Q: How does an antibody grip a surface that mixes greasy helical side chains, charged groups and exposed loop backbone? It has to cover the nonpolar parts while finding partners for the polar ones. The target here is a bacterial VapC family toxin from a type II toxin-antitoxin system.

Its sequence is: MSAYLDTHVALWLYAGETERISKRAATLINRESMLASPIVLLELEYLREVGRVAATPQTVIAELKRRVGLAIQNRSLEAIAEQALDLDWTRDVFDRLIVAQAALDGAALVTTDRTIRKHYPKAVW

The starting antibody Fv is: VH: EVQLVQSGGGLVKPGGSLRLSCAASGINLGLNYMSWVRQAPGKGLEWVSVIYDPEAIHYADSVKGRFTISRDNSKNTLYLQMNSLRAEDTAVYYCARILLTDELYNYFAYWGQGTLVTVSS VL: DIQMTQSPSSLSASVGDRVTITCRASQSIDSALNWYQQKPGKAPKLLIYAADNLQSGVPSRFSGSGSETEFTLTISSLHPDDFATYYCQQTFYANQFTFGQGTKVEIK

A model of the two together, with the target as the first chain:
Amino acid sequence: MSAYLDTHVALWLYAGETERISKRAATLINRESMLASPIVLLELEYLREVGRVAATPQTVIAELKRRVGLAIQNRSLEAIAEQALDLDWTRDVFDRLIVAQAALDGAALVTTDRTIRKHYPKAVW
Amino acid sequence: EVQLVQSGGGLVKPGGSLRLSCAASGINLGLNYMSWVRQAPGKGLEWVSVIYDPEAIHYADSVKGRFTISRDNSKNTLYLQMNSLRAEDTAVYYCARILLTDELYNYFAYWGQGTLVTVSS
Amino acid sequence: DIQMTQSPSSLSASVGDRVTITCRASQSIDSALNWYQQKPGKAPKLLIYAADNLQSGVPSRFSGSGSETEFTLTISSLHPDDFATYYCQQTFYANQFTFGQGTKVEIK
Repeated sequence: MSAYLDTHVALWLYAGETERISKRAATLINRESMLASPIVLLELEYLREVGRVAATPQTVIAELKRRVGLAIQNRSLEAIAEQALDLDWTRDVFDRLIVAQAALDGAALVTTDRTIRKHYPKAVW
Repeated sequence: EVQLVQSGGGLVKPGGSLRLSCAASGINLGLNYMSWVRQAPGKGLEWVSVIYDPEAIHYADSVKGRFTISRDNSKNTLYLQMNSLRAEDTAVYYCARILLTDELYNYFAYWGQGTLVTVSS
Repeated sequence: DIQMTQSPSSLSASVGDRVTITCRASQSIDSALNWYQQKPGKAPKLLIYAADNLQSGVPSRFSGSGSETEFTLTISSLHPDDFATYYCQQTFYANQFTFGQGTKVEIK
């Protein structure tokens, strides 16, 4: 009954780009409890450090908690890393760990990423 | 449809103050990235300020310390408070809504109609 | 600060002409380059975002290309409605947005 957001979708929601969200993704976001991997926080901070995003990770997460009930879901990093070992179709460490956590939970992942959608059966867009 | 309707321009003496307004419909301004851009008569576009959230606000160096961007979510309105105005601040001022590319870079997708500010003795 | 240089500053063209406008950045900006059209007395209108993405409702005769430091806006066959001033804009950093100086396209 829960679904994960990737970092891009979290930022588009934060930026108020609701018209950009697919009908399928919007239905899921409005119906389900939304989760994020702790790795999304790190990716948000990386984007801020390189100057592409101005908002802090804490501000983004707090606002999305209010708007879509977003919560950071904690799982064992060892379990996530073990799940990630088989995800050899990506070398992006952020994506790999985010997908691994969704997979560990058997959960949907809301993402537009074409590689993730090709390889993760529960990717939604 | 997204619409940005501007008001608050006019004639002001150097050293004076003016507040510009940009009222939105079709979007919730409290959830959106917004910017001010100006254009001096016969000149090009110059970025002035951006607001992402109350703690993430930036200004062009030419206006830093004199201009304040803000918004009132209950009125769905963006503001630019302009203090210590100078002749070189004379311009048409535009508000704009910022969207993100797939690579998370900004682009200015929707623009208000502009309002003229004239700073003259 | 990232500087944006457009060329030419102006050009004269006839209906049906192919028009090319170039924008150069003082450093690599990946694909963070947008193009706007502005007619006298009107607000700018977005044409192209992220170097080569056509905004909804913009005619397909407009196209963008380039990456890194060199970008091009092309109008494949100029229409009477296309006589305007065109601006590029970089948005590489979230705290700094720079426009080119503009290119005025005039009727010959």

A: All the structures and outcomes discussed here are computed predictions, and none is a measurement. Numbering runs sequentially along each chain, without a standard antibody scheme. Antibody residues are marked VH or VL, and the others belong to the toxin.

In the starting model, VH CDR-H3 lies against His8, Leu11 and Trp12 and forms salt bridges with Glu19 and Arg20. The other VH loops reach Tyr14, Gly16 and Ala54, while VL CDR-L3 meets the loop around Gly51. Each trial is compared with the running best, initially this design.

Q: What does VH L31I + T101S do?

A: It is predicted to stabilize the complex and becomes the running best. In CDR-H1, VH Leu31 rests on Arg67 and makes a backbone hydrogen bond with Gly16. Isoleucine gives up that bond but packs against both residues. In CDR-H3, VH Ser101 only grazes Trp12 and Arg20, as threonine does. The branched isoleucine may fit more snugly, but neither mutation can be credited alone.

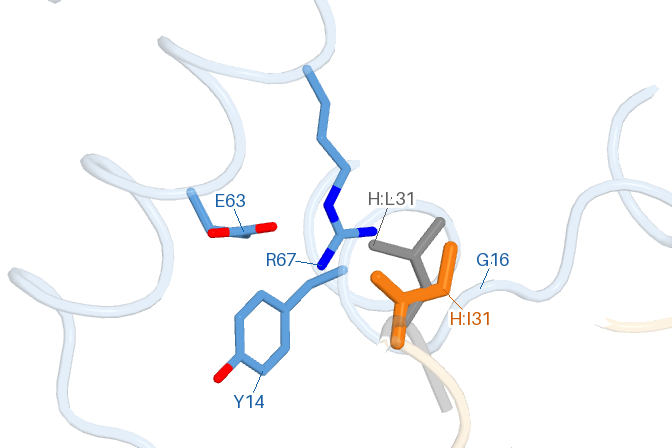
VH L31I is shown near Tyr14, Gly16, Glu63 and Arg67, with the old side chain gray, the new one orange and toxin residues blue. Here and below, any dashes link polar atoms that lie close in one sampled model; the discussion ignores those that don't recur across predictions.

Q: How does VH L104F + VL Y93H fare?

A: This pair is expected to hurt badly. VH Leu104 sits against His8 and Leu11, and phenylalanine extends that reach to Thr7, Leu47 and Arg52. However, VH Leu100 loses its packing on Leu11 and Trp12, suggesting that the ring crowds its neighbor. In CDR-L3, VL His93 only brushes Gly51, which tyrosine covers. New polar links to Arg52 from VH Tyr105 and VL Asp30 do not compensate.

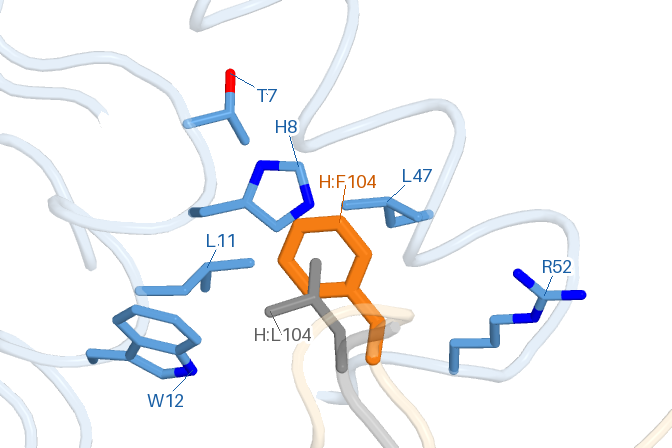
VH L104F is shown with His8, Leu11, Trp12, Leu47 and Arg52.

Q: And VH L104I + VL Y93N, at the same positions?

A: The prediction is that they destabilize the complex. VH Ile104 keeps His8 and Leu11 and adds Leu47, and VH Asn106 gains a hydrogen bond to the Arg52 backbone. But VL Asn93 scarcely reaches Gly51, and VH Ala56 slips off Ala54. Both trials replace VL Tyr93, so losing its broad ring against glycine may be a shared cost.

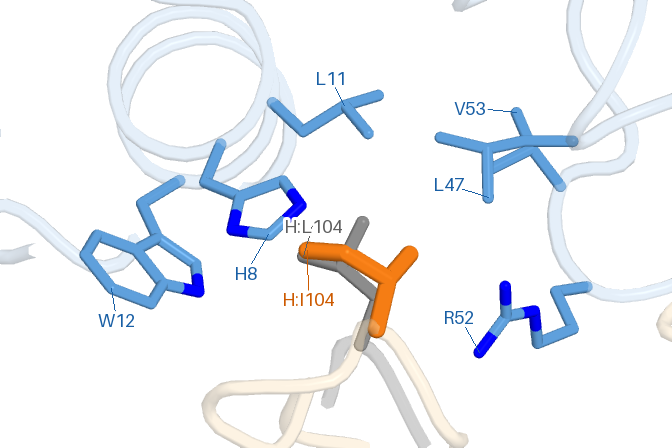
VH L104I is shown with His8, Leu11, Trp12 and Leu47.

Q: What about VH I31V + L104P?

A: Little change is expected, and the running best stays. VH Val31 retains the packing on Gly16 and Arg67. VH Pro104 trades His8 and Leu11 for Leu47 and Arg52, while VH Leu100 loses Leu11. Position 104 seems to accept another compact nonpolar residue, at least with VL Tyr93 intact.

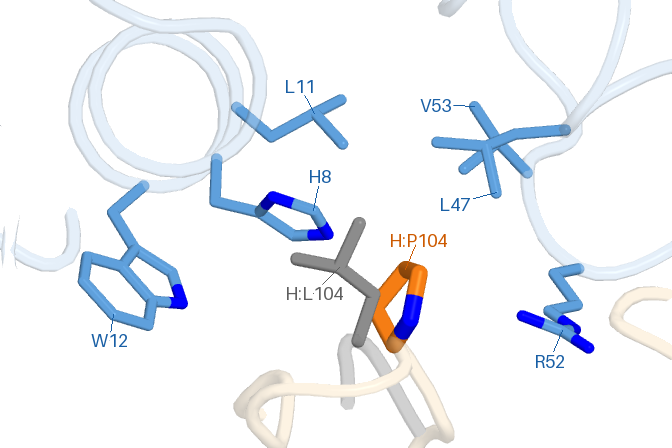
VH L104P is shown with His8, Leu11, Leu47 and Arg52.

Q: What happens with VH Y52N + Y107H?

A: A large destabilization is predicted. In CDR-H2, VH Tyr52 lies against Ala54, whereas the smaller asparagine makes only glancing contacts. In CDR-H3, VH Tyr107 hydrogen-bonds to Arg20, but histidine finds no lasting partner. VH Leu100 also loses Leu11, though VL Ala94 picks up Ala54. Both tyrosines plausibly supply reach that their replacements lack.

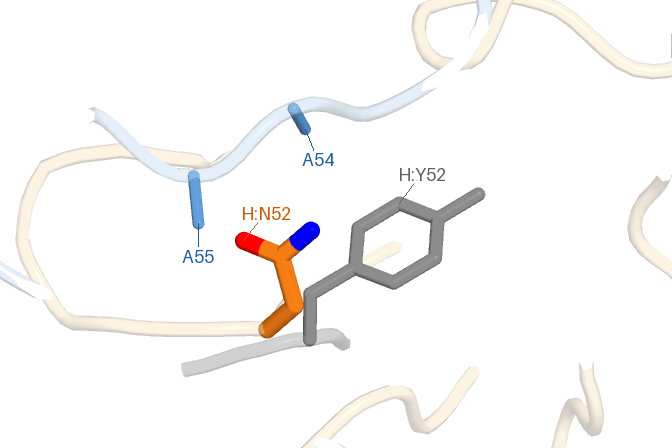
VH Y52N is shown beside Ala54 and Ala55.

Q: What comes of VH N32S + E103S?

A: These mutations are expected to help, and both carry forward. VH Asn32 skims Ala15 and Gly16, and serine skims only Ala15. VH position 103 hydrogen-bonds to Arg52 through its backbone, so serine preserves the bond that glutamate makes. These contacts do not explain the gain.

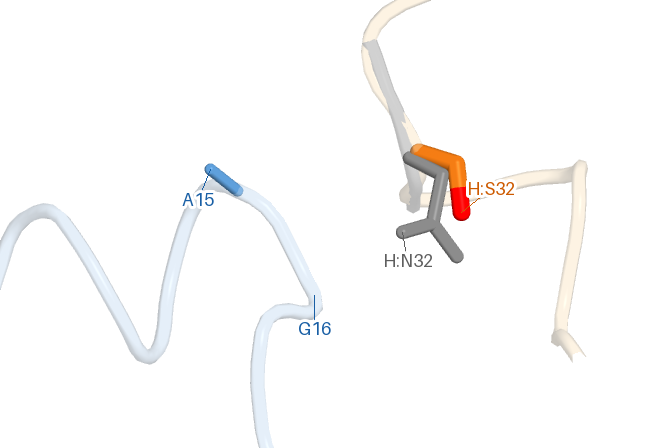
VH N32S is shown beside Ala15 and Gly16.

Q: How about VH E55T + VL F92G?

A: Together they are predicted to destabilize the complex. VH position 55, in CDR-H2, hardly meets Thr59 with either side chain, and VL position 92 stays on the fringe near Gly51 and Arg52. Next door, VL Tyr93 loses its packing on Gly51 while VL Ala94 gains Ala54. A shift in CDR-L3 may contribute, but the cause is unclear.

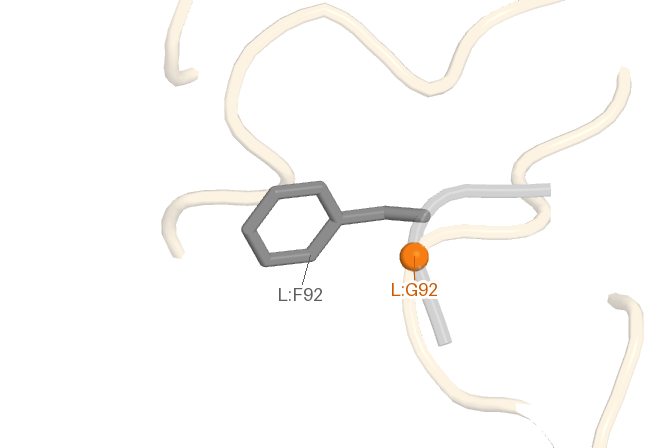
VL F92G is shown with no toxin residue close enough to draw.

Q: What is the outcome of VH A56I + Y107R?

A: It is expected to hurt. VH Ile56 adds Ala55 to the Ala54 contact that alanine makes. VH Arg107, though, replaces tyrosine's hydrogen bond to Arg20 with a nearby positive charge, and VH Leu100 loses its backbone bond to Trp12. Repulsion between the arginines probably outweighs any benefit from the extra packing.

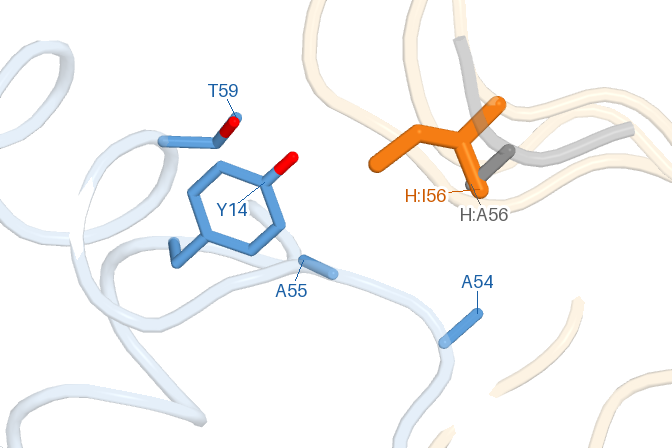
VH A56I is shown with Tyr14, Ala54, Ala55 and Thr59.

Q: Where does VH L100R + D102T lead?

A: It is predicted to destabilize the complex severely, leaving no reliable binding pose. In the running best, VH Leu100 packs against Trp12 and its backbone bonds to Trp12, Glu17 and Arg20. VH Asp102 makes a backbone bond to His8 and a salt bridge with Arg20. Putting a positive charge at a greasy spot while removing Arg20's acidic partner probably undermines the hold of CDR-H3.

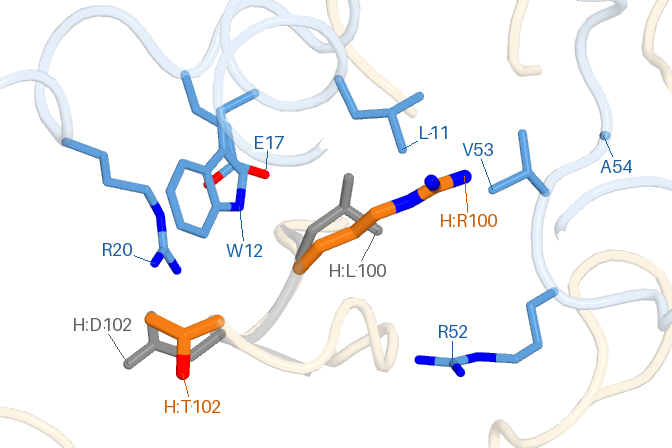
VH L100R + D102T is laid onto the earlier design's pose, near Leu11, Trp12, Glu17 and Arg20.

Q: What does VH H58F + N106L bring?

A: It is predicted to stabilize the complex, so it becomes the running best. In CDR-H2, VH His58 only brushes Ala54, while phenylalanine packs against it, a natural match for alanine's methyl group. VH Leu106 lightly touches Arg52, where asparagine has no steady contact. VH Leu104 gains a backbone bond to Arg52, and VL Ala94 lets go of Val53. Either mutation could be responsible for the gain.

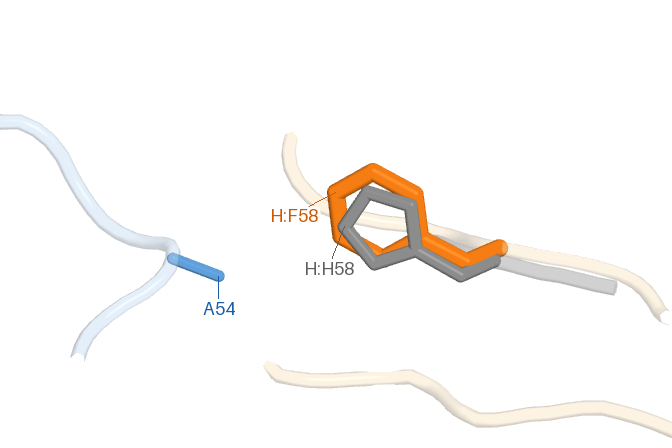
VH H58F is shown beside Ala54.

Q: And VL F92G + N95S?

A: The predicted stability is essentially unchanged, and neither is kept. VL position 92 remains marginal to Gly51 and Arg52, and VL position 95 has no persistent contact before or after. This hints that E55T contributes to the earlier loss with F92G, although the surrounding design differs.

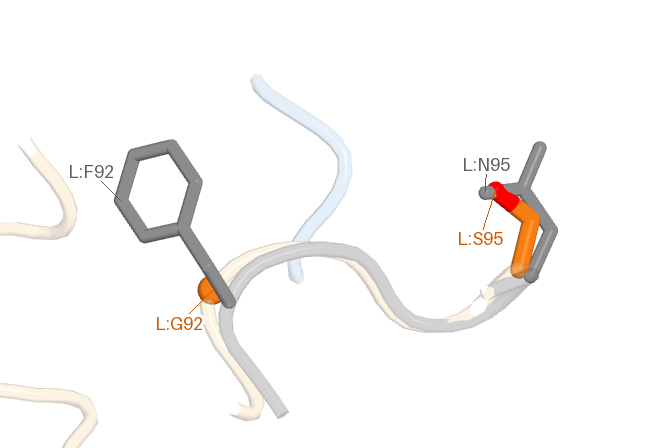
VL F92G + N95S is shown with no toxin residue near enough to appear.

Q: How does VH F58Y + S101W turn out?

A: It is expected to hurt greatly, and no dependable pose emerges. VH Phe58 packs against Ala54, and tyrosine adds a hydroxyl to that ring. VH Ser101 sits at the edge of Trp12 and Arg20, where a bulky tryptophan might not fit. Crowding is plausible, but there are no trustworthy new contacts to confirm it.

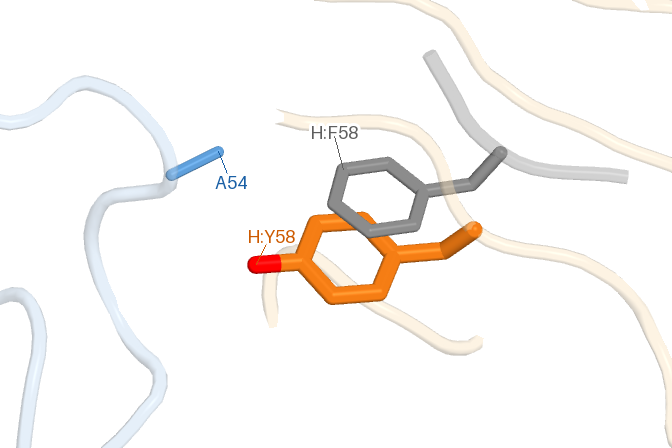
VH F58Y is shown beside Ala54.

Q: What about VH Y52D + L99P?

A: Strong destabilization is predicted, with the pose left uncertain. Aspartate removes the VH Tyr52 ring from Ala54, as asparagine does in the earlier trial. VH Leu99 rests on Glu17, and proline could bend the backbone just before VH Leu100, which bonds to the toxin. Either change might disrupt the fit.

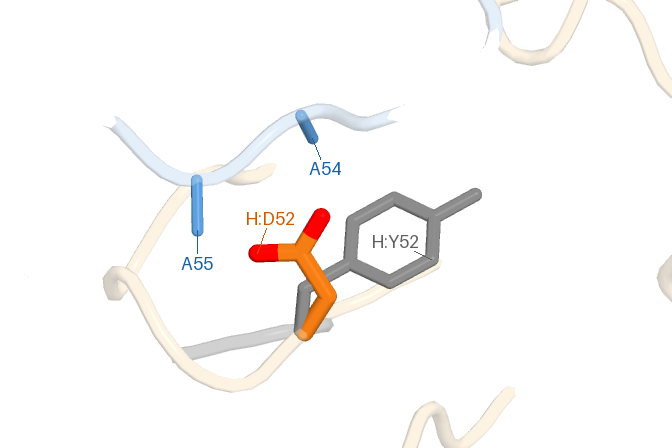
VH Y52D is laid onto the earlier design's pose, beside Ala54 and Ala55.

Q: What follows from VH D53N + VL A94P?

A: They are expected to hurt substantially. VH Asn53 keeps aspartate's hydrogen bond to Tyr14. VL Pro94 packs on Gly51 and Ala54 but loses alanine's backbone bond to Gly51, consistent with proline having no amide hydrogen. VH Phe58 also leaves Ala54, and VH Leu104 loses its bond to Arg52. New polar contacts with Gly16 and Arg52 fail to offset this. Proline is a likely culprit, though the lost charge may matter too.

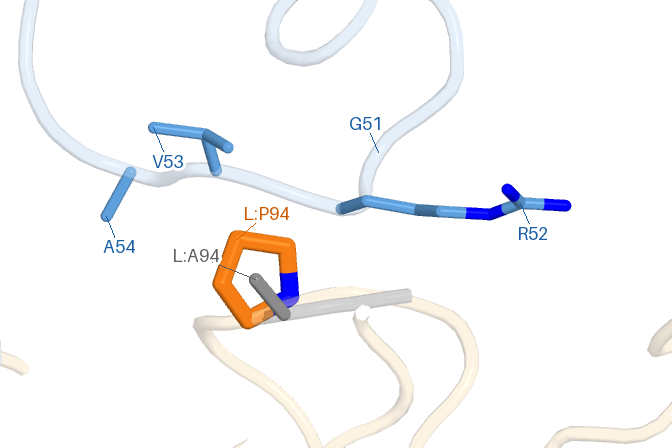
VL A94P is shown with Gly51, Arg52, Val53 and Ala54.

Q: What is the effect of VH D53L + S103E?

A: The pair is predicted to destabilize the complex. VH Leu53 lies against Tyr14 but cannot replace aspartate's hydrogen bond. VH Glu103 keeps the backbone bond to Arg52, and VH Ile31 gains one with Gly16. The lost Tyr14 bond may be costly, as may undoing part of an earlier favorable pair.

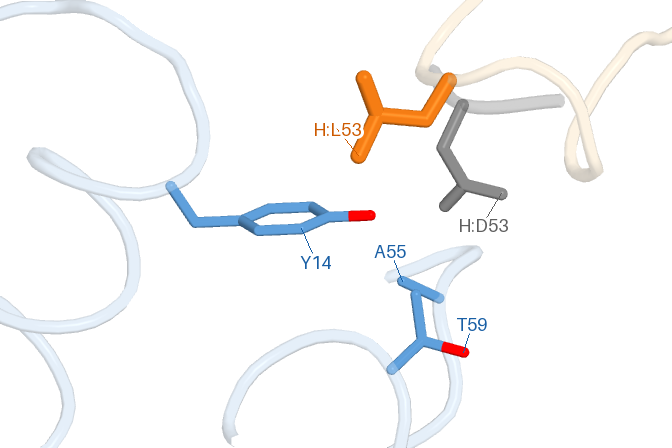
VH D53L is shown with Tyr14, Ala55 and Thr59.

Q: Which design is best overall?

A: It carries VH L31I + N32S + H58F + T101S + E103S + N106L, with VL unchanged. It is predicted to form a far more stable complex than the starting design, with a confidently modelled interface.

Its sequence is: VH: EVQLVQSGGGLVKPGGSLRLSCAASGINLGISYMSWVRQAPGKGLEWVSVIYDPEAIFYADSVKGRFTISRDNSKNTLYLQMNSLRAEDTAVYYCARILLSDSLYLYFAYWGQGTLVTVSS VL: DIQMTQSPSSLSASVGDRVTITCRASQSIDSALNWYQQKPGKAPKLLIYAADNLQSGVPSRFSGSGSETEFTLTISSLHPDDFATYYCQQTFYANQFTFGQGTKVEIK

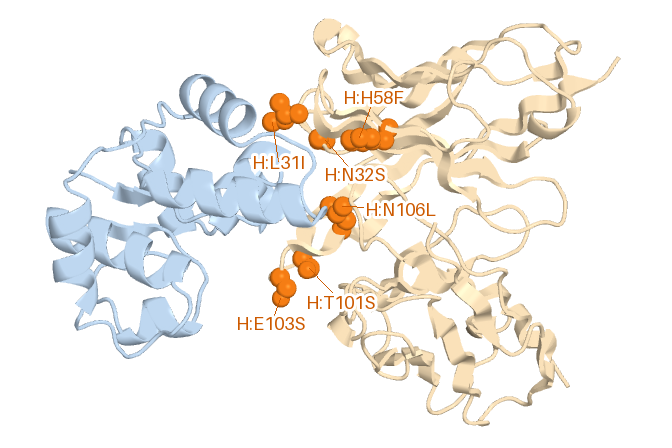
The whole final complex is shown with the toxin pale blue, the antibody pale orange and the side chains that differ from the start as orange spheres.

Q: So what does this target want from a binder?

A: Mutations come in pairs here, so single-position lessons are inferences. The predictions favor a CDR-H3 with nonpolar VH Leu100 against Leu11 and Trp12, and a compact nonpolar residue at VH 104. Arg20 is best matched by acidic VH Asp102 and hydrogen-bonding VH Tyr107, while VH Arg97 pairs with Glu19.

Around that core, they favor aromatic rings at VH 52 and 58 on Ala54 and at VL 93 on Gly51. They also favor aspartate at VH 53 for Tyr14, a branched nonpolar residue at VH 31, and serines at VH 32, 101 and 103.

They disfavor positive charge near Arg20, bulky rings at VH 101 or 104, small polar replacements for the contacting tyrosines, and proline at VH 99 or VL 94, where it may disturb backbone hydrogen bonds to the toxin.